Engineering a nanobody loop against an archaeal ABM domain

The target is an ABM domain-containing protein from Archaea. The site poses a mixed chemical problem: a greasy patch, built from strands and helices and rich in aromatic and aliphatic side chains, sits beside loops that carry charge and exposed backbone. A binder has to satisfy both. The binder here is a nanobody, which meets the target with three loops (CDR1, CDR2 and CDR3) and part of its framework.

Target sequence: MINVGLYYRVKKGHEEEFERTFNSVMAMIKSSGMGIKEVRLYRDVNDPQQYMIFTEWESLEKFKDFIASRPFKETTEYGKSILEEMPKNRIFMNETSI
Starting nanobody: EVQLQASGGGFVQPGGSLRLSCAASGATFGYAFMGWFRQAPGKEREFVSAISTEDPSTHYYADSVKGRFTISRDNSKNTVYLQMNSLRAEDTATYYCAWIRPGGYFVGYVYWGQGTQVTVSS

In silico complex, binder last:
Amino acid sequence: MINVGLYYRVKKGHEEEFERTFNSVMAMIKSSGMGIKEVRLYRDVNDPQQYMIFTEWESLEKFKDFIASRPFKETTEYGKSILEEMPKNRIFMNETSI
Amino acid sequence: EVQLQASGGGFVQPGGSLRLSCAASGATFGYAFMGWFRQAPGKEREFVSAISTEDPSTHYYADSVKGRFTISRDNSKNTVYLQMNSLRAEDTATYYCAWIRPGGYFVGYVYWGQGTQVTVSS
Repeated sequence: MINVGLYYRVKKGHEEEFERTFNSVMAMIKSSGMGIKEVRLYRDVNDPQQYMIFTEWESLEKFKDFIASRPFKETTEYGKSILEEMPKNRIFMNETSI
Repeated sequence: EVQLQASGGGFVQPGGSLRLSCAASGATFGYAFMGWFRQAPGKEREFVSAISTEDPSTHYYADSVKGRFTISRDNSKNTVYLQMNSLRAEDTATYYCAWIRPGGYFVGYVYWGQGTQVTVSS
């Protein structure tokens, strides 16, 4: 298992839109058998524009294959229109299951 | 803008079948998925099935419907179908057609059709 954290700064006024759209797209992805096991969306309690998603994947290879796939490799004009900055990510290894 | 026209809902007994259809029109450019979500009273909207607009061999199903539901598309008409077999009471919900544009960093958007009611009851 590996975990990937993704960090977003959402433009003011677009927070609810971001949450709805993220939940719908991710529901499809979780059902796909592409190796994603868990997804959680978090909002910073002190900064309502700041979000993190925490994902859990079967393997690093499954994650790498997913983000290289055509639907997910390029930022859309929509994504640029609701985010203040390019999202950041960090990839973590589960110390007990590599 | 994408407009979605869904049809095919209705009443059916447990074990029965229904076929939903959804036609997309408007600005349907780019890689996307067409598919179905459903929402029962008092529950959150949940994913049912989706199929790629560019590659029909790319399709997904929620675990609760695998083996019973089949998604397909008409390549020439921007239309998707959901064949629902072996229907159960728990499949009772409003079914929404969706046009799903994913994107990098999981930031995408969804256009929604109006819901169509599926009721499974004896």

Residues are numbered sequentially along each chain. Everything below is computed, not measured: the structures are models, and each verdict comes from a structure predictor's view of the interface, not from a binding experiment. Each variant is compared with the reference, meaning the best design so far, which at first is the starting nanobody.

1. What happens if a CDR3 tyrosine becomes histidine? The substitution is Y105H. In the reference, the binder's Tyr105 packs against the target's Tyr8, Met86 and Pro87, and its backbone hydrogen-bonds to Tyr8.
Result: the variant is predicted to bind worse, so the reference stays. His105 keeps the backbone bond but packs only on Pro87. The smaller, more polar ring probably gives up useful packing without replacing it.

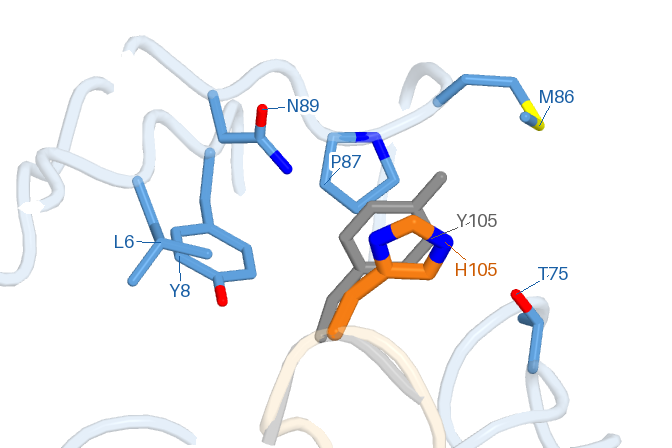
Y105H in CDR3, with the old side chain in gray, the new one in orange and target residues including Tyr8, Met86 and Pro87 in blue. Only one of the repeated predictions is pictured each time, with dashes for its possible hydrogen bonds; the text counts only contacts that most of the models share.

2. Can CDR2 hold a much larger side chain? The substitution is A50W. The binder's Ala50 is a small residue resting on the target's Met28.
Result: the predicted effect is strongly negative, and the reference is unchanged. The model does not place Trp50 with any confidence, so its contacts can't be read. A likely reason is size: tryptophan is far bulkier than alanine.

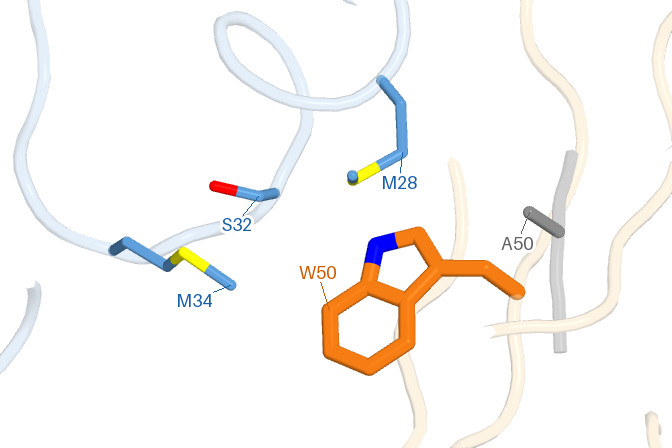
A50W in CDR2, shown with the target's Met28, Ser32 and Met34.

3. Does the far end of CDR3 prefer an aromatic ring or a charged chain? The substitution is Y109K. The binder's Tyr109 packs on the target's Tyr78.
Result: computed binding goes up, and Y109K joins the reference. Lys109 still packs on Tyr78, and no new salt bridge appears. The listed contacts therefore don't explain the gain.

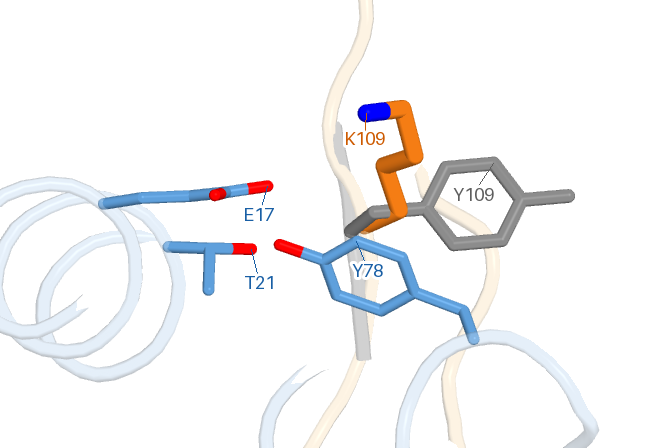
Y109K in CDR3, shown with the target's Glu17, Thr21 and Tyr78.

4. How much does the hydroxyl of Tyr105 matter? The substitution Y105F removes it and keeps the ring. In the reference, Tyr105 packs on the target's Tyr8 and Pro87, with its backbone bonded to Tyr8.
Result: the variant is predicted to destabilize the complex, and it is not carried forward. Phe105 shows the same contacts as before, so they leave the loss unexplained. Losing a polar group is the only chemical change.

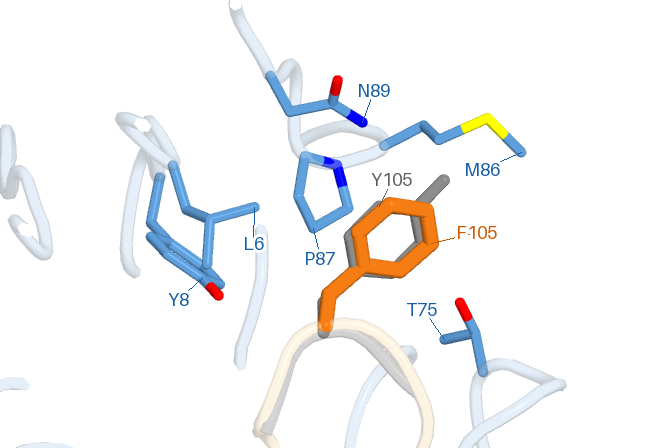
Y105F in CDR3, shown with target residues including Tyr8, Met86 and Pro87.

5. Is a greasy side chain needed at the start of the CDR3 contact? The substitution is I100S. The binder's Ile100 packs on the target's Met28.
Result: the predicted effect is about neutral, and the reference stays. Ser100 makes only marginal contact with Val25 and Met28. The nanobody also shifts: Tyr31 trades its packing on Arg70 for a backbone hydrogen bond there. Small losses and gains may roughly cancel.

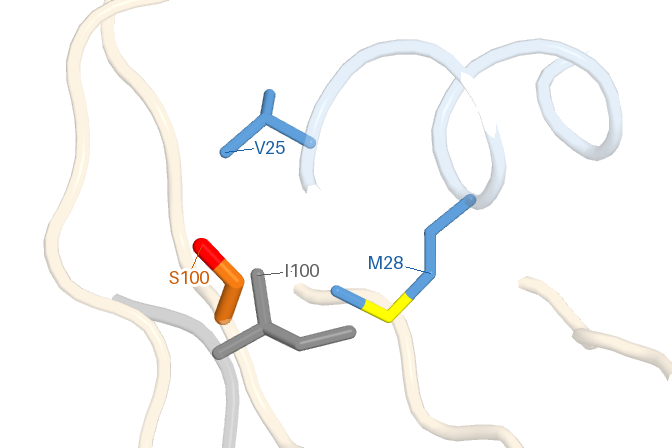
I100S in CDR3, shown with the target's Val25 and Met28.

6. What if a negative charge replaces the phenylalanine in the greasy patch? The substitution is F106D. The binder's Phe106 sits among the target's Leu6, Phe22, Met26, Ile29, Trp57 and Phe66.
Result: computed binding goes down by a large margin, and the reference is kept. Asp106 leaves those residues, and its side chain hydrogen-bonds to the backbone of Gly79 instead. A charged group is poorly suited to a greasy pocket, which probably accounts for much of the loss.

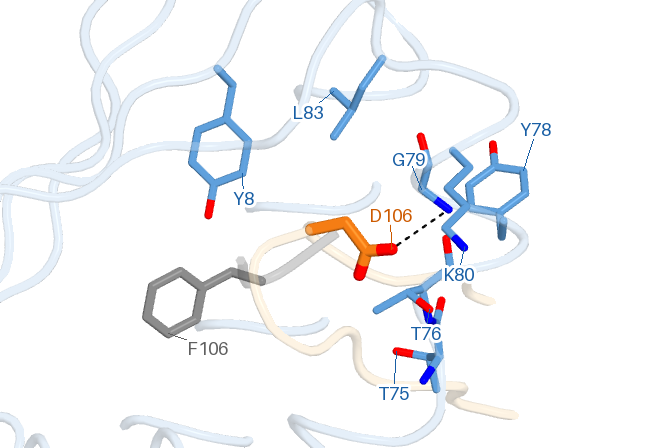
F106D in CDR3, with the old binder laid onto the new pose and target residues including Thr76, Tyr78 and Gly79.

7. Could position 105 do without an aromatic ring altogether? The substitution is Y105P. Tyr105 again starts from packing on the target's Tyr8 and Pro87, plus its backbone bond to Tyr8.
Result: the variant is predicted to bind better and becomes the reference. Pro105 keeps the backbone bond and now packs on Phe66 and Phe72. Nearby, the backbones of Pro102 and Gly103 gain hydrogen bonds to Thr76, while Gly104 loses one to Glu74. Proline's compact, nonpolar ring may suit this aromatic corner.

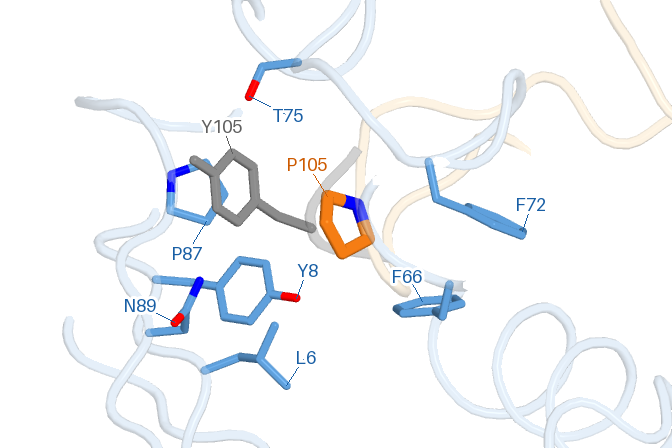
Y105P in CDR3, shown with target residues including Tyr8, Phe66 and Phe72.

8. Is it the proline itself that counts, or just a small residue? The substitution P105G tests this. The binder's Pro105 packs on the target's Phe66 and Phe72 and bonds to Tyr8 through its backbone.
Result: the predicted effect is severely negative, and Pro105 stays. Gly105 has no side chain to pack, and its backbone now bonds to Phe72. Gly103 also loses its bond to Thr76. Glycine's flexibility and missing side chain are both plausible causes.

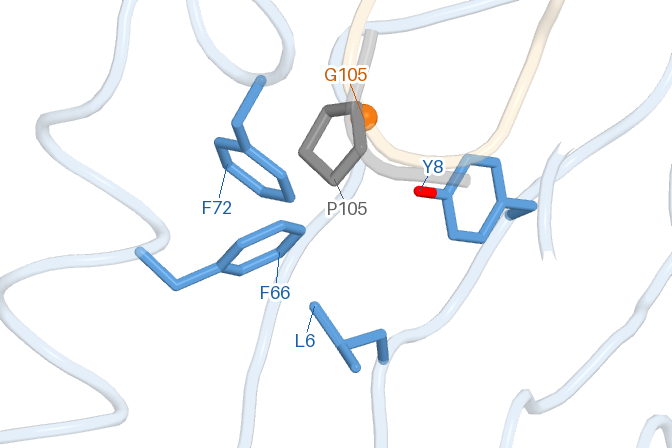
P105G in CDR3, shown with the target's Leu6, Tyr8, Phe66 and Phe72.

9. Will an aliphatic side chain serve in place of Phe106? The substitution is F106L. In the new reference, Phe106 reaches the target's Leu6, Phe22, Met26, Ile29, Ile36, Val39, Ile53, Thr55 and Phe66.
Result: the variant is predicted to bind far worse, and the reference holds. Leu106 still packs on Leu6, Ile29, Ile53 and Phe66 but loses the rest. Leucine is greasy but smaller, so it probably underfills the pocket.

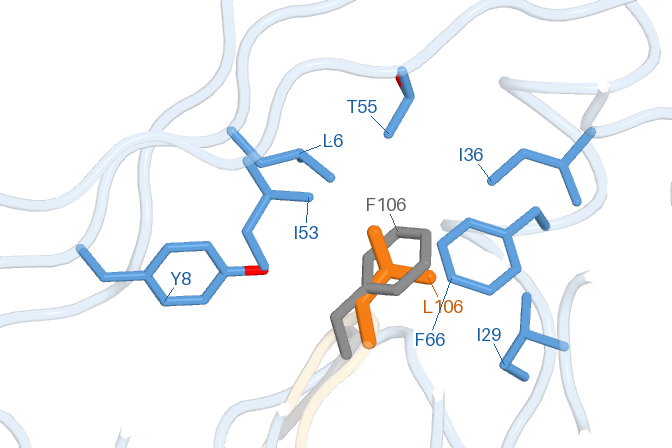
F106L in CDR3, shown with target residues including Leu6, Ile29, Ile53 and Phe66.

10. What remains if the side chain at 106 is removed? The substitution is F106G, and the residue replaced is the same Phe106, surrounded by the same greasy target residues.
Result: computed binding falls steeply, and the variant is dropped. The model is unsure where Gly106 sits, so no contacts can be assigned. With no side chain, glycine can't fill the pocket.

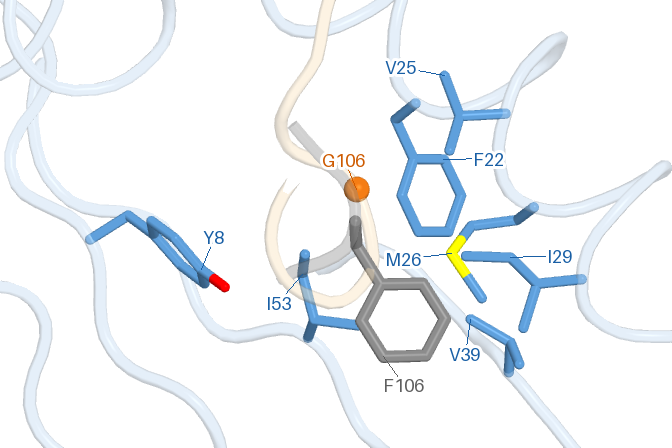
F106G in CDR3, shown with target residues including Phe22, Met26, Ile29 and Ile53.

11. Does the length of an acidic side chain matter in CDR2? The substitution is E54D. The binder's Glu54 forms a salt bridge with the target's Arg70.
Result: the predicted effect is negative, and Glu54 is retained. Asp54 keeps the salt bridge, though Ala50 loses its packing on Met28. Aspartate is shorter by one carbon, and may reach Arg70 less comfortably.

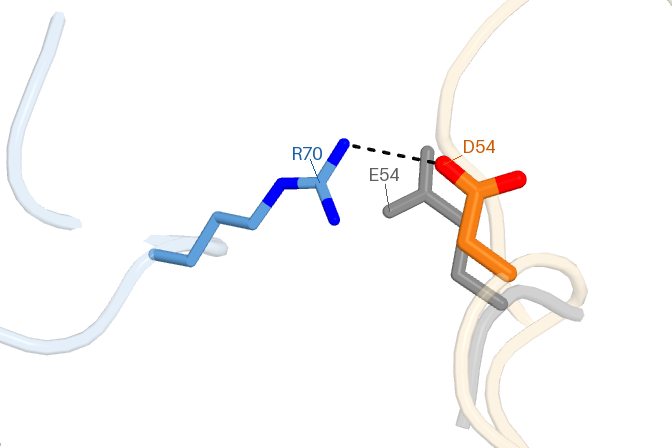
E54D in CDR2, shown with the target's Arg70.

12. Can a small nonpolar group stand in for Phe106? The substitution is F106A, again replacing the ring that packs across the target's greasy pocket.
Result: the variant is predicted to destabilize the complex badly, and the reference stands. Ala106 packs only on Met26. Its methyl group is nonpolar, but is probably too small to fill the space.

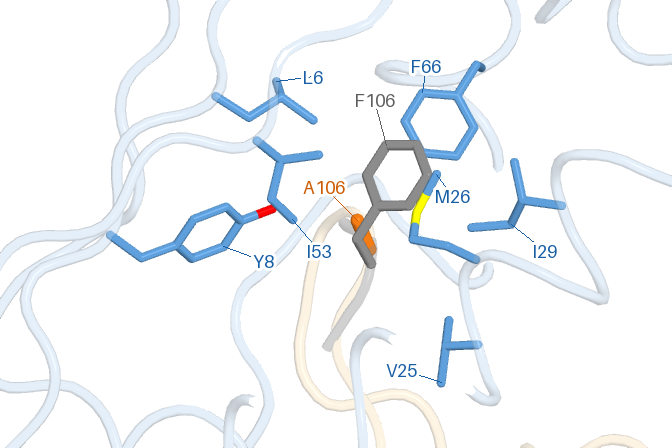
F106A in CDR3, shown with target residues including Leu6, Met26, Ile53 and Phe66.

13. Would a polar side chain help where CDR3 meets the target's backbone? The substitution is G103Q. The binder's Gly103 has no side chain; its backbone hydrogen-bonds to the backbone of Thr76.
Result: computed binding goes down sharply, and Gly103 is kept. Gln103 hydrogen-bonds to Thr76 and packs on Thr76 and Tyr78, but Pro102 loses its own backbone bond to Thr76. The added bulk may disturb a close backbone contact.

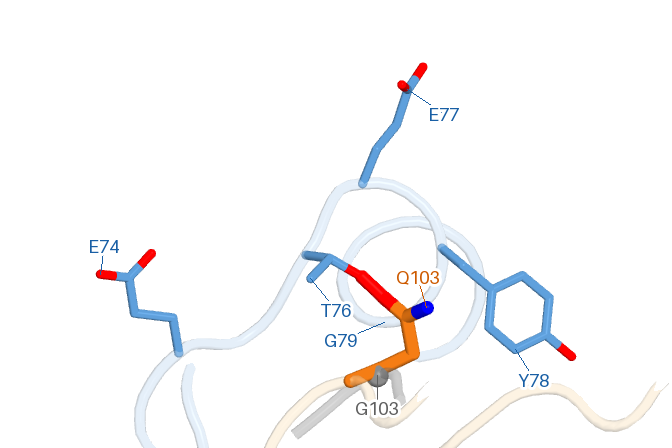
G103Q in CDR3, shown with target residues including Glu74, Thr76 and Tyr78.

14. What does one added hydroxyl do at position 106? The substitution F106Y keeps the aromatic ring of Phe106, which is packed among the target's greasy residues, and adds a polar group.
Result: the variant is predicted to bind far worse, so Phe106 remains. Tyr106 has no reliable placement in the model. A likely reason is that the pocket has little room, or little welcome, for a hydroxyl.

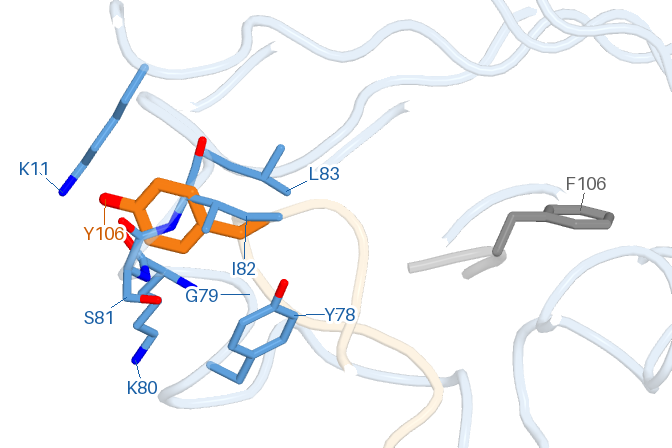
F106Y in CDR3, laid onto the earlier design's pose, with target residues including Tyr78, Gly79 and Ile82.

15. Must position 102 be a proline? The substitution is P102I. The binder's Pro102 packs on the target's Pro71, and its backbone hydrogen-bonds to Thr76.
Result: the predicted effect is positive, and P102I joins the reference. Ile102 keeps the backbone bond and packs on Phe72 instead of Pro71, while the neighboring Arg101 now packs on Tyr78. The larger aliphatic side chain may suit the greasy surface of Phe72.

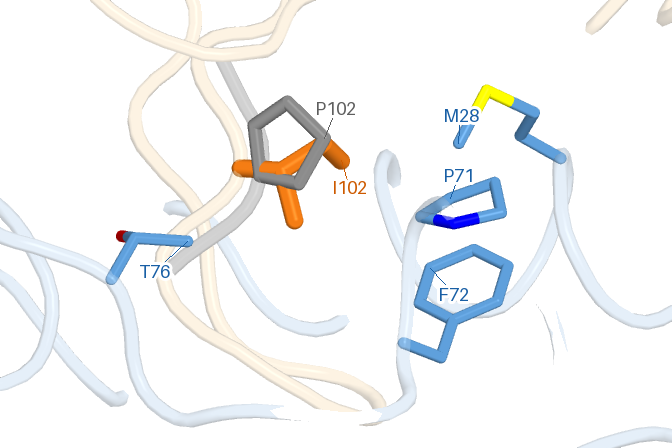
P102I in CDR3, shown with the target's Met28, Pro71, Phe72 and Thr76.

16. Would a greasy side chain fare differently at position 103? The substitution is G103L. Gly103 still contributes only its backbone bond to the target's Thr76.
Result: computed binding drops by a wide margin, and the reference is unchanged. Leu103 keeps that bond and packs on Tyr78, Gly79 and Ile82, yet Ile100 loses Met28 and Phe106 loses Met26. The extra bulk probably costs more elsewhere than it earns locally.

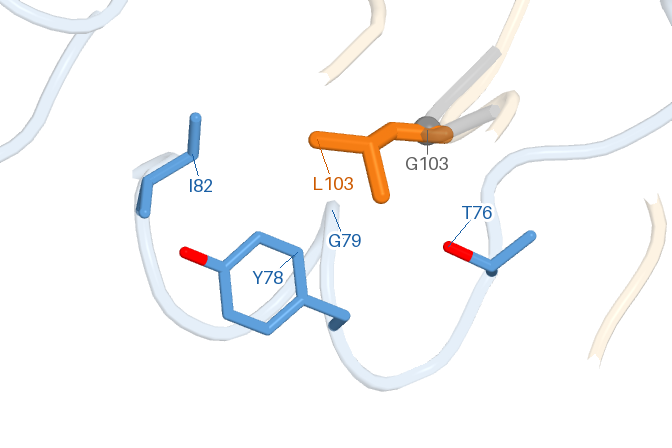
G103L in CDR3, shown with the target's Thr76, Tyr78, Gly79 and Ile82.

17. Can packing replace charge at position 54? The substitution is E54I. The binder's Glu54 holds its salt bridge with the target's Arg70.
Result: the variant is predicted to weaken the complex severely, and Glu54 stays. Ile54 makes only slight contact with Arg70, and Tyr31 stops packing there too. An uncharged side chain can't pair with arginine's positive charge.

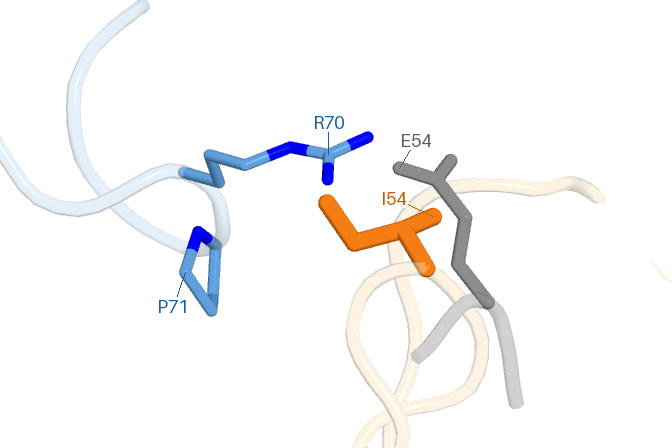
E54I in CDR2, shown with the target's Arg70 and Pro71.

The best design overall carries Y109K, Y105P and P102I, and is predicted to bind far better than the starting nanobody.

Final nanobody: EVQLQASGGGFVQPGGSLRLSCAASGATFGYAFMGWFRQAPGKEREFVSAISTEDPSTHYYADSVKGRFTISRDNSKNTVYLQMNSLRAEDTATYYCAWIRIGGPFVGKVYWGQGTQVTVSS

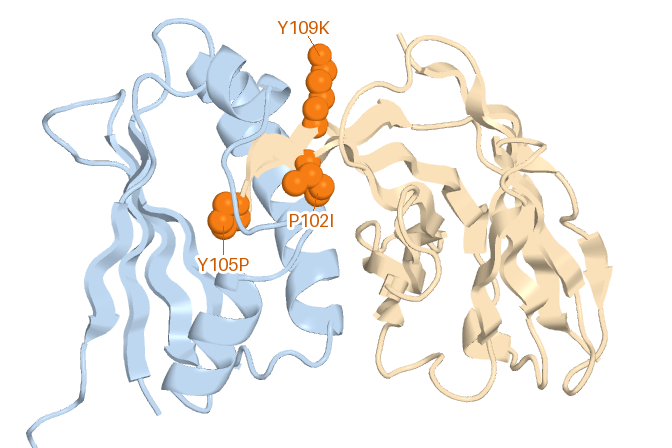
The whole final complex, with the target in pale blue, the nanobody in pale orange and the changed side chains as orange spheres.

What this target wants from a binder

The predictions favor a phenylalanine at binder position 106, deep among the target's Leu6, Met26, Ile29, Ile53 and Phe66. Every replacement tried there, whether charged, smaller or hydroxylated, is predicted to be far worse. The pocket appears to want a full-sized, purely greasy aromatic ring.

Beside it, position 105 favors proline against Phe66 and Phe72. Tyrosine is tolerated less well, histidine and phenylalanine less still, and glycine in place of proline is heavily penalized. Position 102 favors isoleucine over proline, the only two residues compared, near Phe72.

Position 103 favors glycine, whose backbone meets Thr76; both larger side chains tried there are predicted to be costly, even though they add contacts. In CDR2, position 54 favors glutamate facing Arg70: the shorter acid does worse, and losing the charge does much worse. Position 50 favors a small residue, though only tryptophan was tested against it.

Two lessons are looser. Lysine is preferred to tyrosine at position 109, for reasons the contacts don't show, and position 100 seems indifferent to a change from isoleucine to serine. In short, the models favor filling the greasy pocket, matching the arginine's charge, and avoiding bulk where the backbones meet.